Nanobody design against a plant lipid-transfer protein

How can a binder grip a surface where oily side chains lie among amides and charges? The non-specific lipid-transfer protein of Amborella trichopoda poses this problem across its helices and loops. Covering nonpolar groups is generally favorable, but polar groups that lose their water need new partners.

Target sequence: MENIGPCVNYLVIKNGTGTPSTDCCTGVKNLKGMANTTENRRAICNCLENEAAKIPQIDPQAVKMLPEKCRVTLGFPISLNTTCSSIQ

Starting nanobody sequence: QVQLVESGGGVVQAGGSLRLSCAASGSFSKIILMAWYRQAPGNVRRLVAAIDWTDGSTNYEDSVRGRFTISRDNAENTVSLQMNSLKPEDTAIYYCNVFGWSRAAGEYIASWGQGTQVTVSS

A model of the two together, with the target as the first chain:
Amino acid sequence: MENIGPCVNYLVIKNGTGTPSTDCCTGVKNLKGMANTTENRRAICNCLENEAAKIPQIDPQAVKMLPEKCRVTLGFPISLNTTCSSIQ
Amino acid sequence: QVQLVESGGGVVQAGGSLRLSCAASGSFSKIILMAWYRQAPGNVRRLVAAIDWTDGSTNYEDSVRGRFTISRDNAENTVSLQMNSLKPEDTAIYYCNVFGWSRAAGEYIASWGQGTQVTVSS
């Protein structure tokens, strides 16, 4: 979660509107670099779901749209409702 | 260690005002946001207001917009909530929340205050 901790302002305060901060989007790009195997993509998914449970009222749609808002193509979906073992 | 010290709750008549304050102390090396949440009996904890610790932008629950104002003092790591035109529906336990990098934990964490009761009587 170190990579996308700076995204929490965007998710909580902006509710997914506008543009995420530079620090947030740098973190998203780092996740893309780490997501090079199915195992790593599933690990990222599990980490995101576990950490999101600690912060009330994060909009799942804002999380899902975060890569697009940062102009990053991840190659796999991120969502708070995704079954992580189904990720290819 | 991260500690949150809340103050300012109490009992007030409808139409009155209260100001809540919360200071974050301890090992945060970078605060991302601070926020106030509230929980009425039988309900889930819900966001009241949040403030970006860097640029000061805010988000408010619709029911408090225009009546409550969240503010920050970066030098004291203190967030405040000015609550005006209070209604009985505002009665709840109000919790301070901080999200940031904790040196002790070596990760981003969310920390919560103990809660302060606000009671608005009609």

Residues are numbered sequentially along each chain, not by an antibody scheme, and CDR1 to CDR3 are the nanobody's binding loops. Every structure and binding effect here is computed, not measured. Each candidate makes one or more swaps in the binder and is compared with the working design, the best so far.

1. The first candidate changes glycine 106 to lysine and tyrosine 108 to threonine, both in CDR3. Predicted binding is improved. Tyr108 lay against the target's Glu2, Gly5 and Pro6, whereas Thr108 hydrogen-bonds to Glu51 and, through its backbone, to Lys54. Lys106 only grazes the target's Met1, and the binder's Lys30 loses its salt bridge to Asp23. The new polar bonds may explain the gain, though neither swap is tested alone. Both enter the working design.

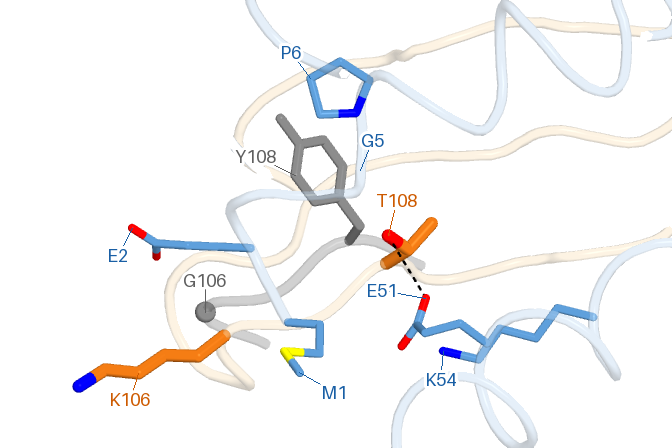
Tyrosine 108 to threonine and glycine 106 to lysine near the target's Met1, Glu2, Glu51 and Lys54, with old side chains gray, new ones orange and target residues blue. Throughout, dashed lines are the polar contacts of just the one model drawn; some don't hold up in repeat predictions, and the text doesn't count them.

2. Serine 57 to arginine and threonine 58 to valine in CDR2 join phenylalanine 99 to valine and threonine 108 to valine in CDR3. Predicted binding is sharply reduced, and no reliable complex emerges. Phe99 had covered the target's Val8, Lys54 and Ile55. Valine has less reach there and lacks a hydroxyl at 108, so either loss could contribute, as could the CDR2 swaps.

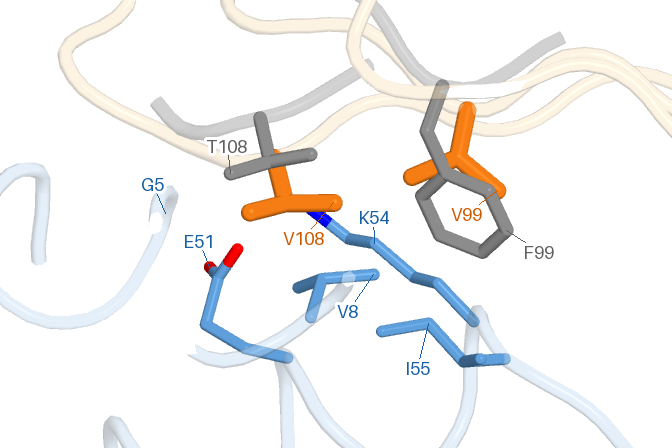
Threonine 108 to valine and phenylalanine 99 to valine, with the target's Val8, Glu51, Lys54 and Ile55.

3. This candidate takes leucine 33 to arginine in CDR1, aspartate 52 to proline and asparagine 59 to leucine in CDR2, and phenylalanine 99 to serine. Predicted binding is greatly reduced, with the binder's placement uncertain. Leu33 and Phe99 supplied nonpolar contact around the target's Val8, while Asp52 and Asn59 hydrogen-bonded to its Asn9 and Val12 backbone, respectively. Every swap discards that chemistry, so none can be singled out.

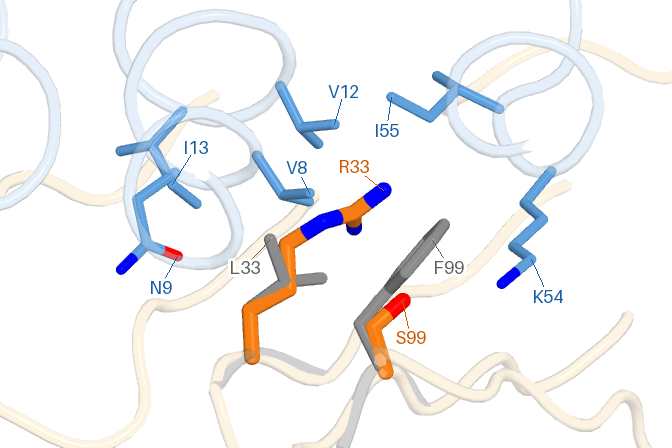
Leucine 33 to arginine and phenylalanine 99 to serine, overlaid on the earlier pose near the target's Val8, Val12, Ile13 and Ile55.

4. Aspartate 52 to threonine is paired with glutamate 107 to arginine in CDR3. The pair reduces predicted binding. Thr52 touches the target's Asn9 and Ile13 but lacks aspartate's hydrogen bond to Asn9. Arg107 removes a like-charge encounter with the target's Glu51, yet hardly reaches it. The lost bond plausibly outweighs that relief.

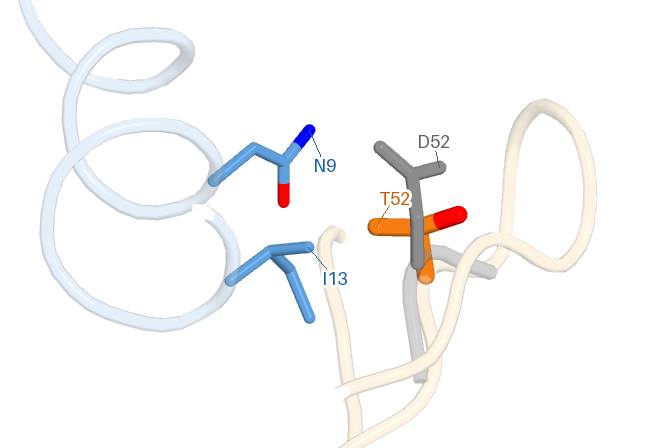
Aspartate 52 to threonine beside the target's Asn9 and Ile13.

5. A single CDR1 swap, isoleucine 32 to tyrosine, improves predicted binding. Isoleucine touched only the target's Gly5, while the ring spreads across Gly5, Pro6 and Val8. Glycine leaves a helix surface open, which probably suits a broad, flat side chain. The binder's Asn59 also gains a hydrogen bond to the target's Asn15. Tyr32 joins the working design.

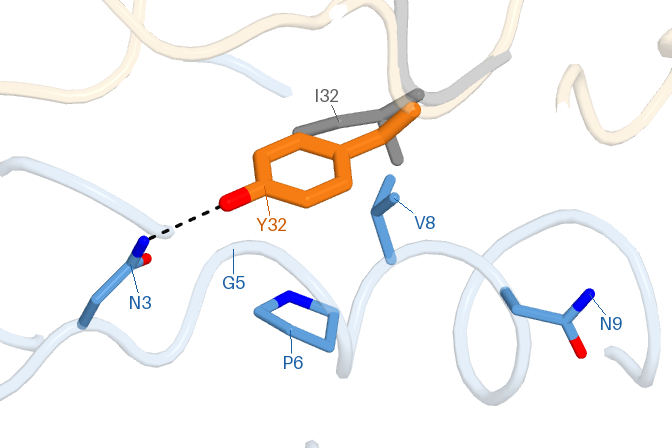
Isoleucine 32 to tyrosine at the target's Gly5, Pro6 and Val8.

6. Next come isoleucine 51 to glycine and threonine 58 to histidine in CDR2, with threonine 108 to serine and alanine 110 to glycine in CDR3. Predicted binding is strongly reduced. Ser108 still bonds to the target's Glu51 and Lys54, and positions 51 and 58 stay marginal, though Gly110 gives up most of alanine's contact with Lys54. These contacts hardly explain so large a drop. The added glycines may loosen the loops.

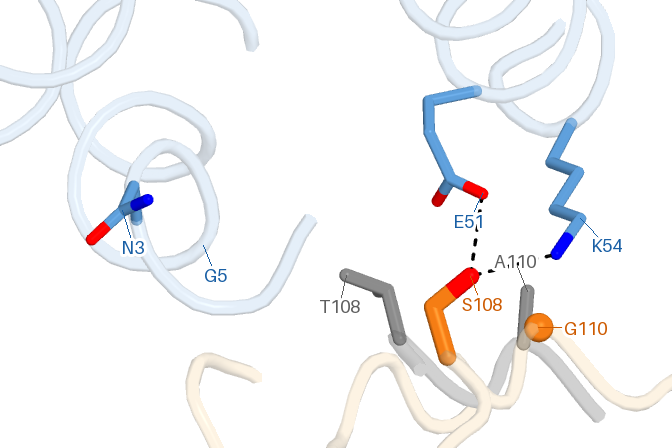
Threonine 108 to serine and alanine 110 to glycine near the target's Glu51 and Lys54.

7. With threonine 58 to phenylalanine alone, predicted binding is essentially unchanged. Both side chains merely brush the target's Ile13, so the ring seems to find little to cover. The working design keeps threonine.

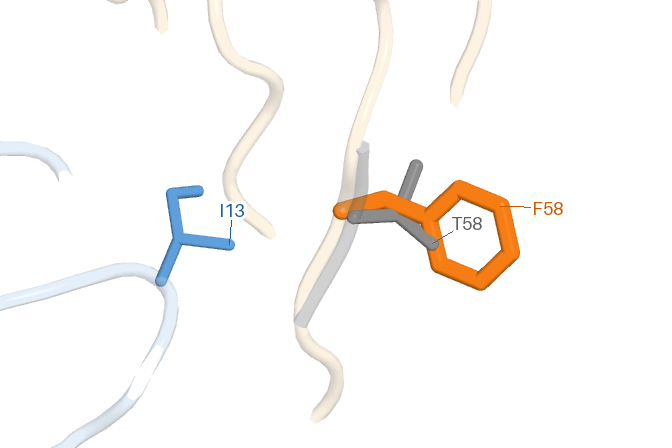
Threonine 58 to phenylalanine near the target's Ile13.

8. Changing tyrosine 32 to arginine leaves predicted binding reduced. Arginine still spans the target's Gly5, Pro6 and Val8 and adds a backbone hydrogen bond to Asn9. Elsewhere, however, the binder's Asn59 and Thr108 lose their bonds to the target's Asn15 and Glu51, respectively. A flexible, charged chain may fit this nonpolar patch less well than a ring.

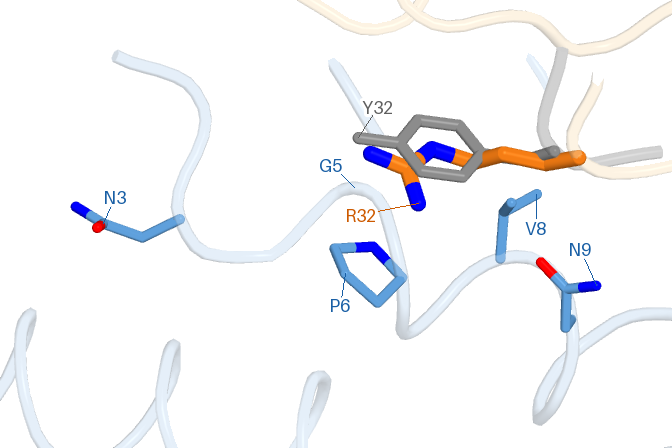
Tyrosine 32 to arginine against the target's Gly5, Pro6, Val8 and Asn9.

9. Phenylalanine 99 to tyrosine leaves predicted binding about the same. The ring stays on the target's Val8 and Ile55, trading contact with Lys54 for Gly5. The added hydroxyl appears tolerated without offering an advantage, and the working design retains Phe99.

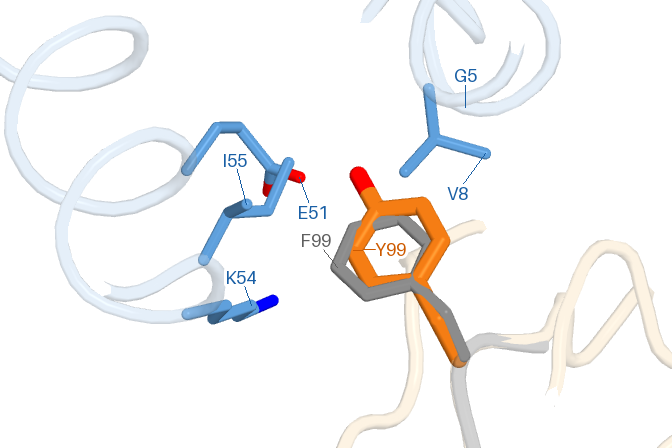
Phenylalanine 99 to tyrosine among the target's Gly5, Val8, Lys54 and Ile55.

10. The swaps here are leucine 33 to isoleucine, isoleucine 51 to serine, tryptophan 101 to tyrosine in CDR3, and threonine 108 to lysine. Predicted binding is much reduced. Ile33 adds contact with the target's Ile13, Tyr101 reaches Glu2, and Lys108 forms a salt bridge with Glu51. Against that, position 108 loses its backbone bond to Lys54, and the binder's Asn59 lets go of Asn15. Ser51 stays peripheral but might weaken support for CDR2. The contacts leave the size of the loss unclear.

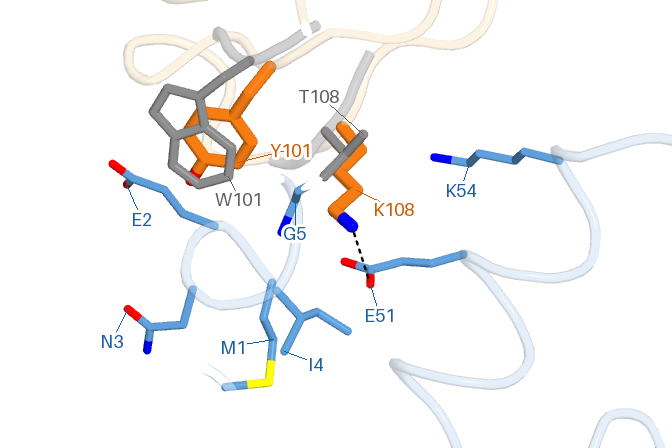
Threonine 108 to lysine and tryptophan 101 to tyrosine, with the target's Glu2, Glu51 and Lys54.

11. Serine 57 to glycine accompanies phenylalanine 99 to tyrosine. Together they reduce predicted binding markedly. The binder shifts position: Gly57 bonds through its backbone to the target's Asn9, and Tyr99 to Glu51. Meanwhile the binder's Asp52 loses its bond to Asn9, Tyr32 leaves Val8, and Leu33 leaves Val12. Since Tyr99 alone was neutral, the glycine or the combination is the likely cause.

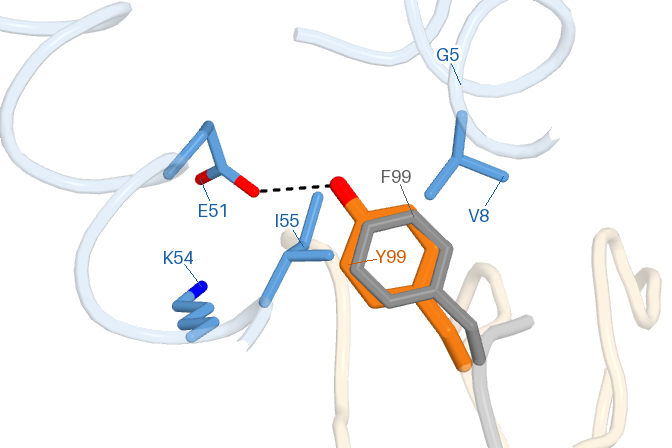
Phenylalanine 99 to tyrosine with the target's Val8, Glu51 and Ile55.

12. This candidate combines leucine 33 to valine, tryptophan 53 to phenylalanine in CDR2, threonine 58 to phenylalanine, and glutamate 107 to aspartate. Predicted binding is improved. Val33 keeps the target's Val8 and exchanges Val12 for Ile13. Where Glu107 had no lasting contact, Asp107 forms a salt bridge with the target's Lys54, despite lying near the like-charged Glu51. Position 53 has no stable contact either way, and Phe58 remains marginal. The salt bridge and repacking are plausible but unseparated contributors. All these swaps enter the working design.

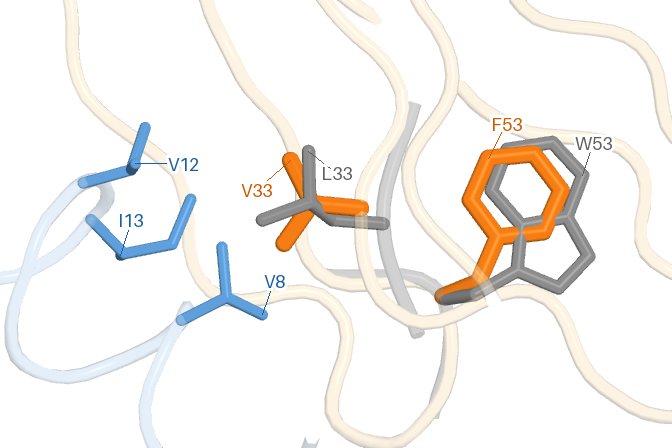
Leucine 33 to valine and tryptophan 53 to phenylalanine, with the target's Val8, Val12 and Ile13.

13. In CDR2, aspartate 52 to valine comes with aspartate 55 to methionine. Predicted binding is heavily reduced, and the model yields no trustworthy arrangement. Asp55 only skimmed the target's Asn9, but Asp52 hydrogen-bonded to it, which valine's side chain cannot do. This fits the earlier candidates that replaced Asp52, although each carried other swaps too.

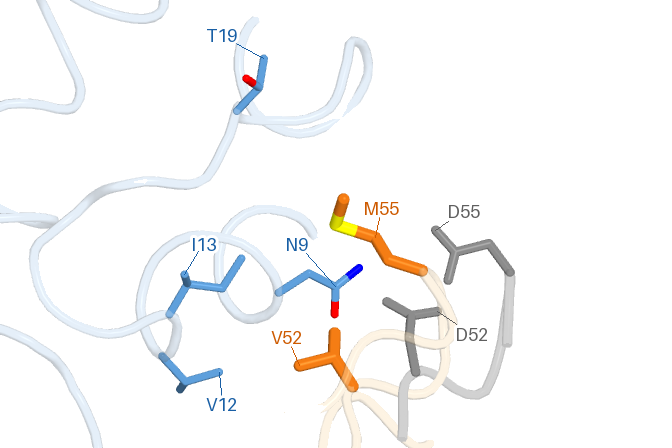
Aspartate 52 to valine and aspartate 55 to methionine near the target's Asn9 and Ile13.

14. Alanine 50 to tyrosine, also in CDR2, greatly reduces predicted binding. Alanine sat just within reach of the target's Val12 and Ile13, and with tyrosine the binder cannot be placed reliably. The likely reason is crowding, since a light contact need not mean there is spare room.

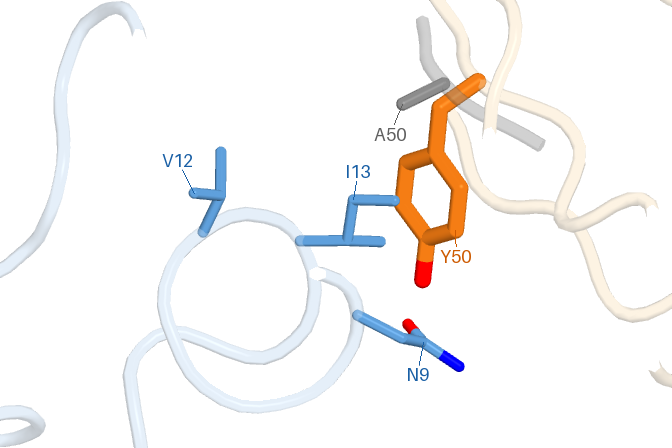
Alanine 50 to tyrosine beside the target's Val12 and Ile13.

15. Tyrosine 32 to phenylalanine, aspartate 55 to histidine, asparagine 59 to aspartate and phenylalanine 99 to serine are made together. Predicted binding is severely reduced, with no dependable complex. In the working design, Tyr32 hydrogen-bonds to the target's Asn3, and Asn59 to its Val12 backbone and Asn15. Phenylalanine lacks the hydroxyl, aspartate cannot ordinarily donate to a backbone carbonyl, and serine removes the ring over Val8 and Ile55. Any of these could matter.

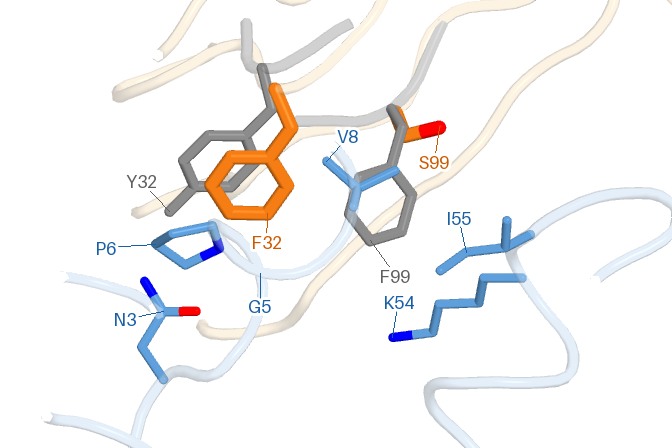
Tyrosine 32 to phenylalanine and phenylalanine 99 to serine, overlaid on the earlier pose near the target's Asn3, Pro6, Val8 and Ile55.

16. Within CDR1, tyrosine 32 to glutamine is paired with valine 33 to tyrosine. Again predicted binding is sharply reduced. Gln32 loses the bond to the target's Asn3 and only skims Gly5, Pro6 and Val8. Tyr33 keeps Val8 but trades Ile13 for Val12. Moving the ring along by one position apparently fails to replace the lost coverage.

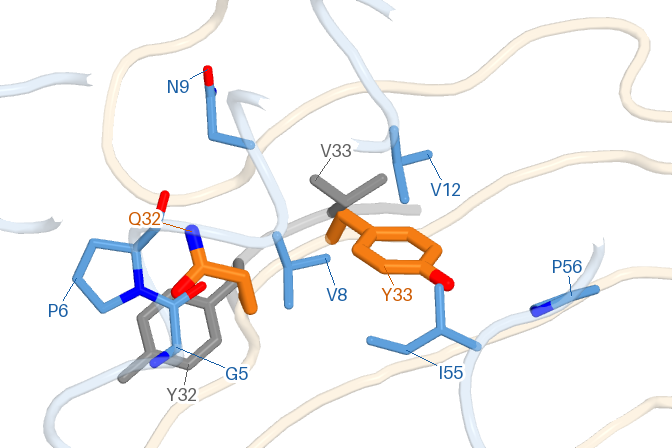
Tyrosine 32 to glutamine and valine 33 to tyrosine along the target's Gly5, Pro6, Val8 and Val12.

Candidate 12 is the best overall, with a confidently modelled interface and predicted binding greatly improved over the start. It carries the new residues Tyr32, Val33, Phe53, Phe58, Lys106, Asp107 and Thr108.

Final sequence: QVQLVESGGGVVQAGGSLRLSCAASGSFSKIYVMAWYRQAPGNVRRLVAAIDFTDGSFNYEDSVRGRFTISRDNAENTVSLQMNSLKPEDTAIYYCNVFGWSRAAKDTIASWGQGTQVTVSS

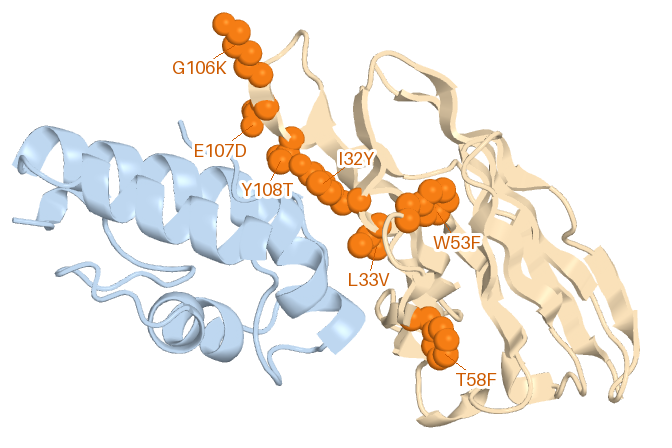
The final complex, with the target pale blue, the binder pale orange and side chains that differ from the start as orange spheres.

The predictions favor nonpolar cover flanked by well-placed polar bonds. On the binder, that means tyrosine at 32 over the target's Gly5, Pro6 and Val8, a compact aliphatic residue at 33, and an aromatic ring at 99 over Val8 and Ile55. The binder's framework residues Tyr37 and Trp112 also rest on the target's Pro56.

For polar partners, the favored design has Asp52 and Ser57 facing the target's Asn9, and Asn59 reaching its Val12 backbone and Asn15. In CDR3, Thr108 bonds to the target's Glu51 and Lys54, and Asp107 pairs with Lys54.

The predictions argue most directly against a bulky ring at binder position 50 and arginine at 32. Less certainly, because the swaps came in groups, they discourage shrinking 99, replacing Asp52 or Asn59, and adding glycines to the loops. Above all, they give no reason to chase a new hydrogen bond or salt bridge at the expense of those already in place.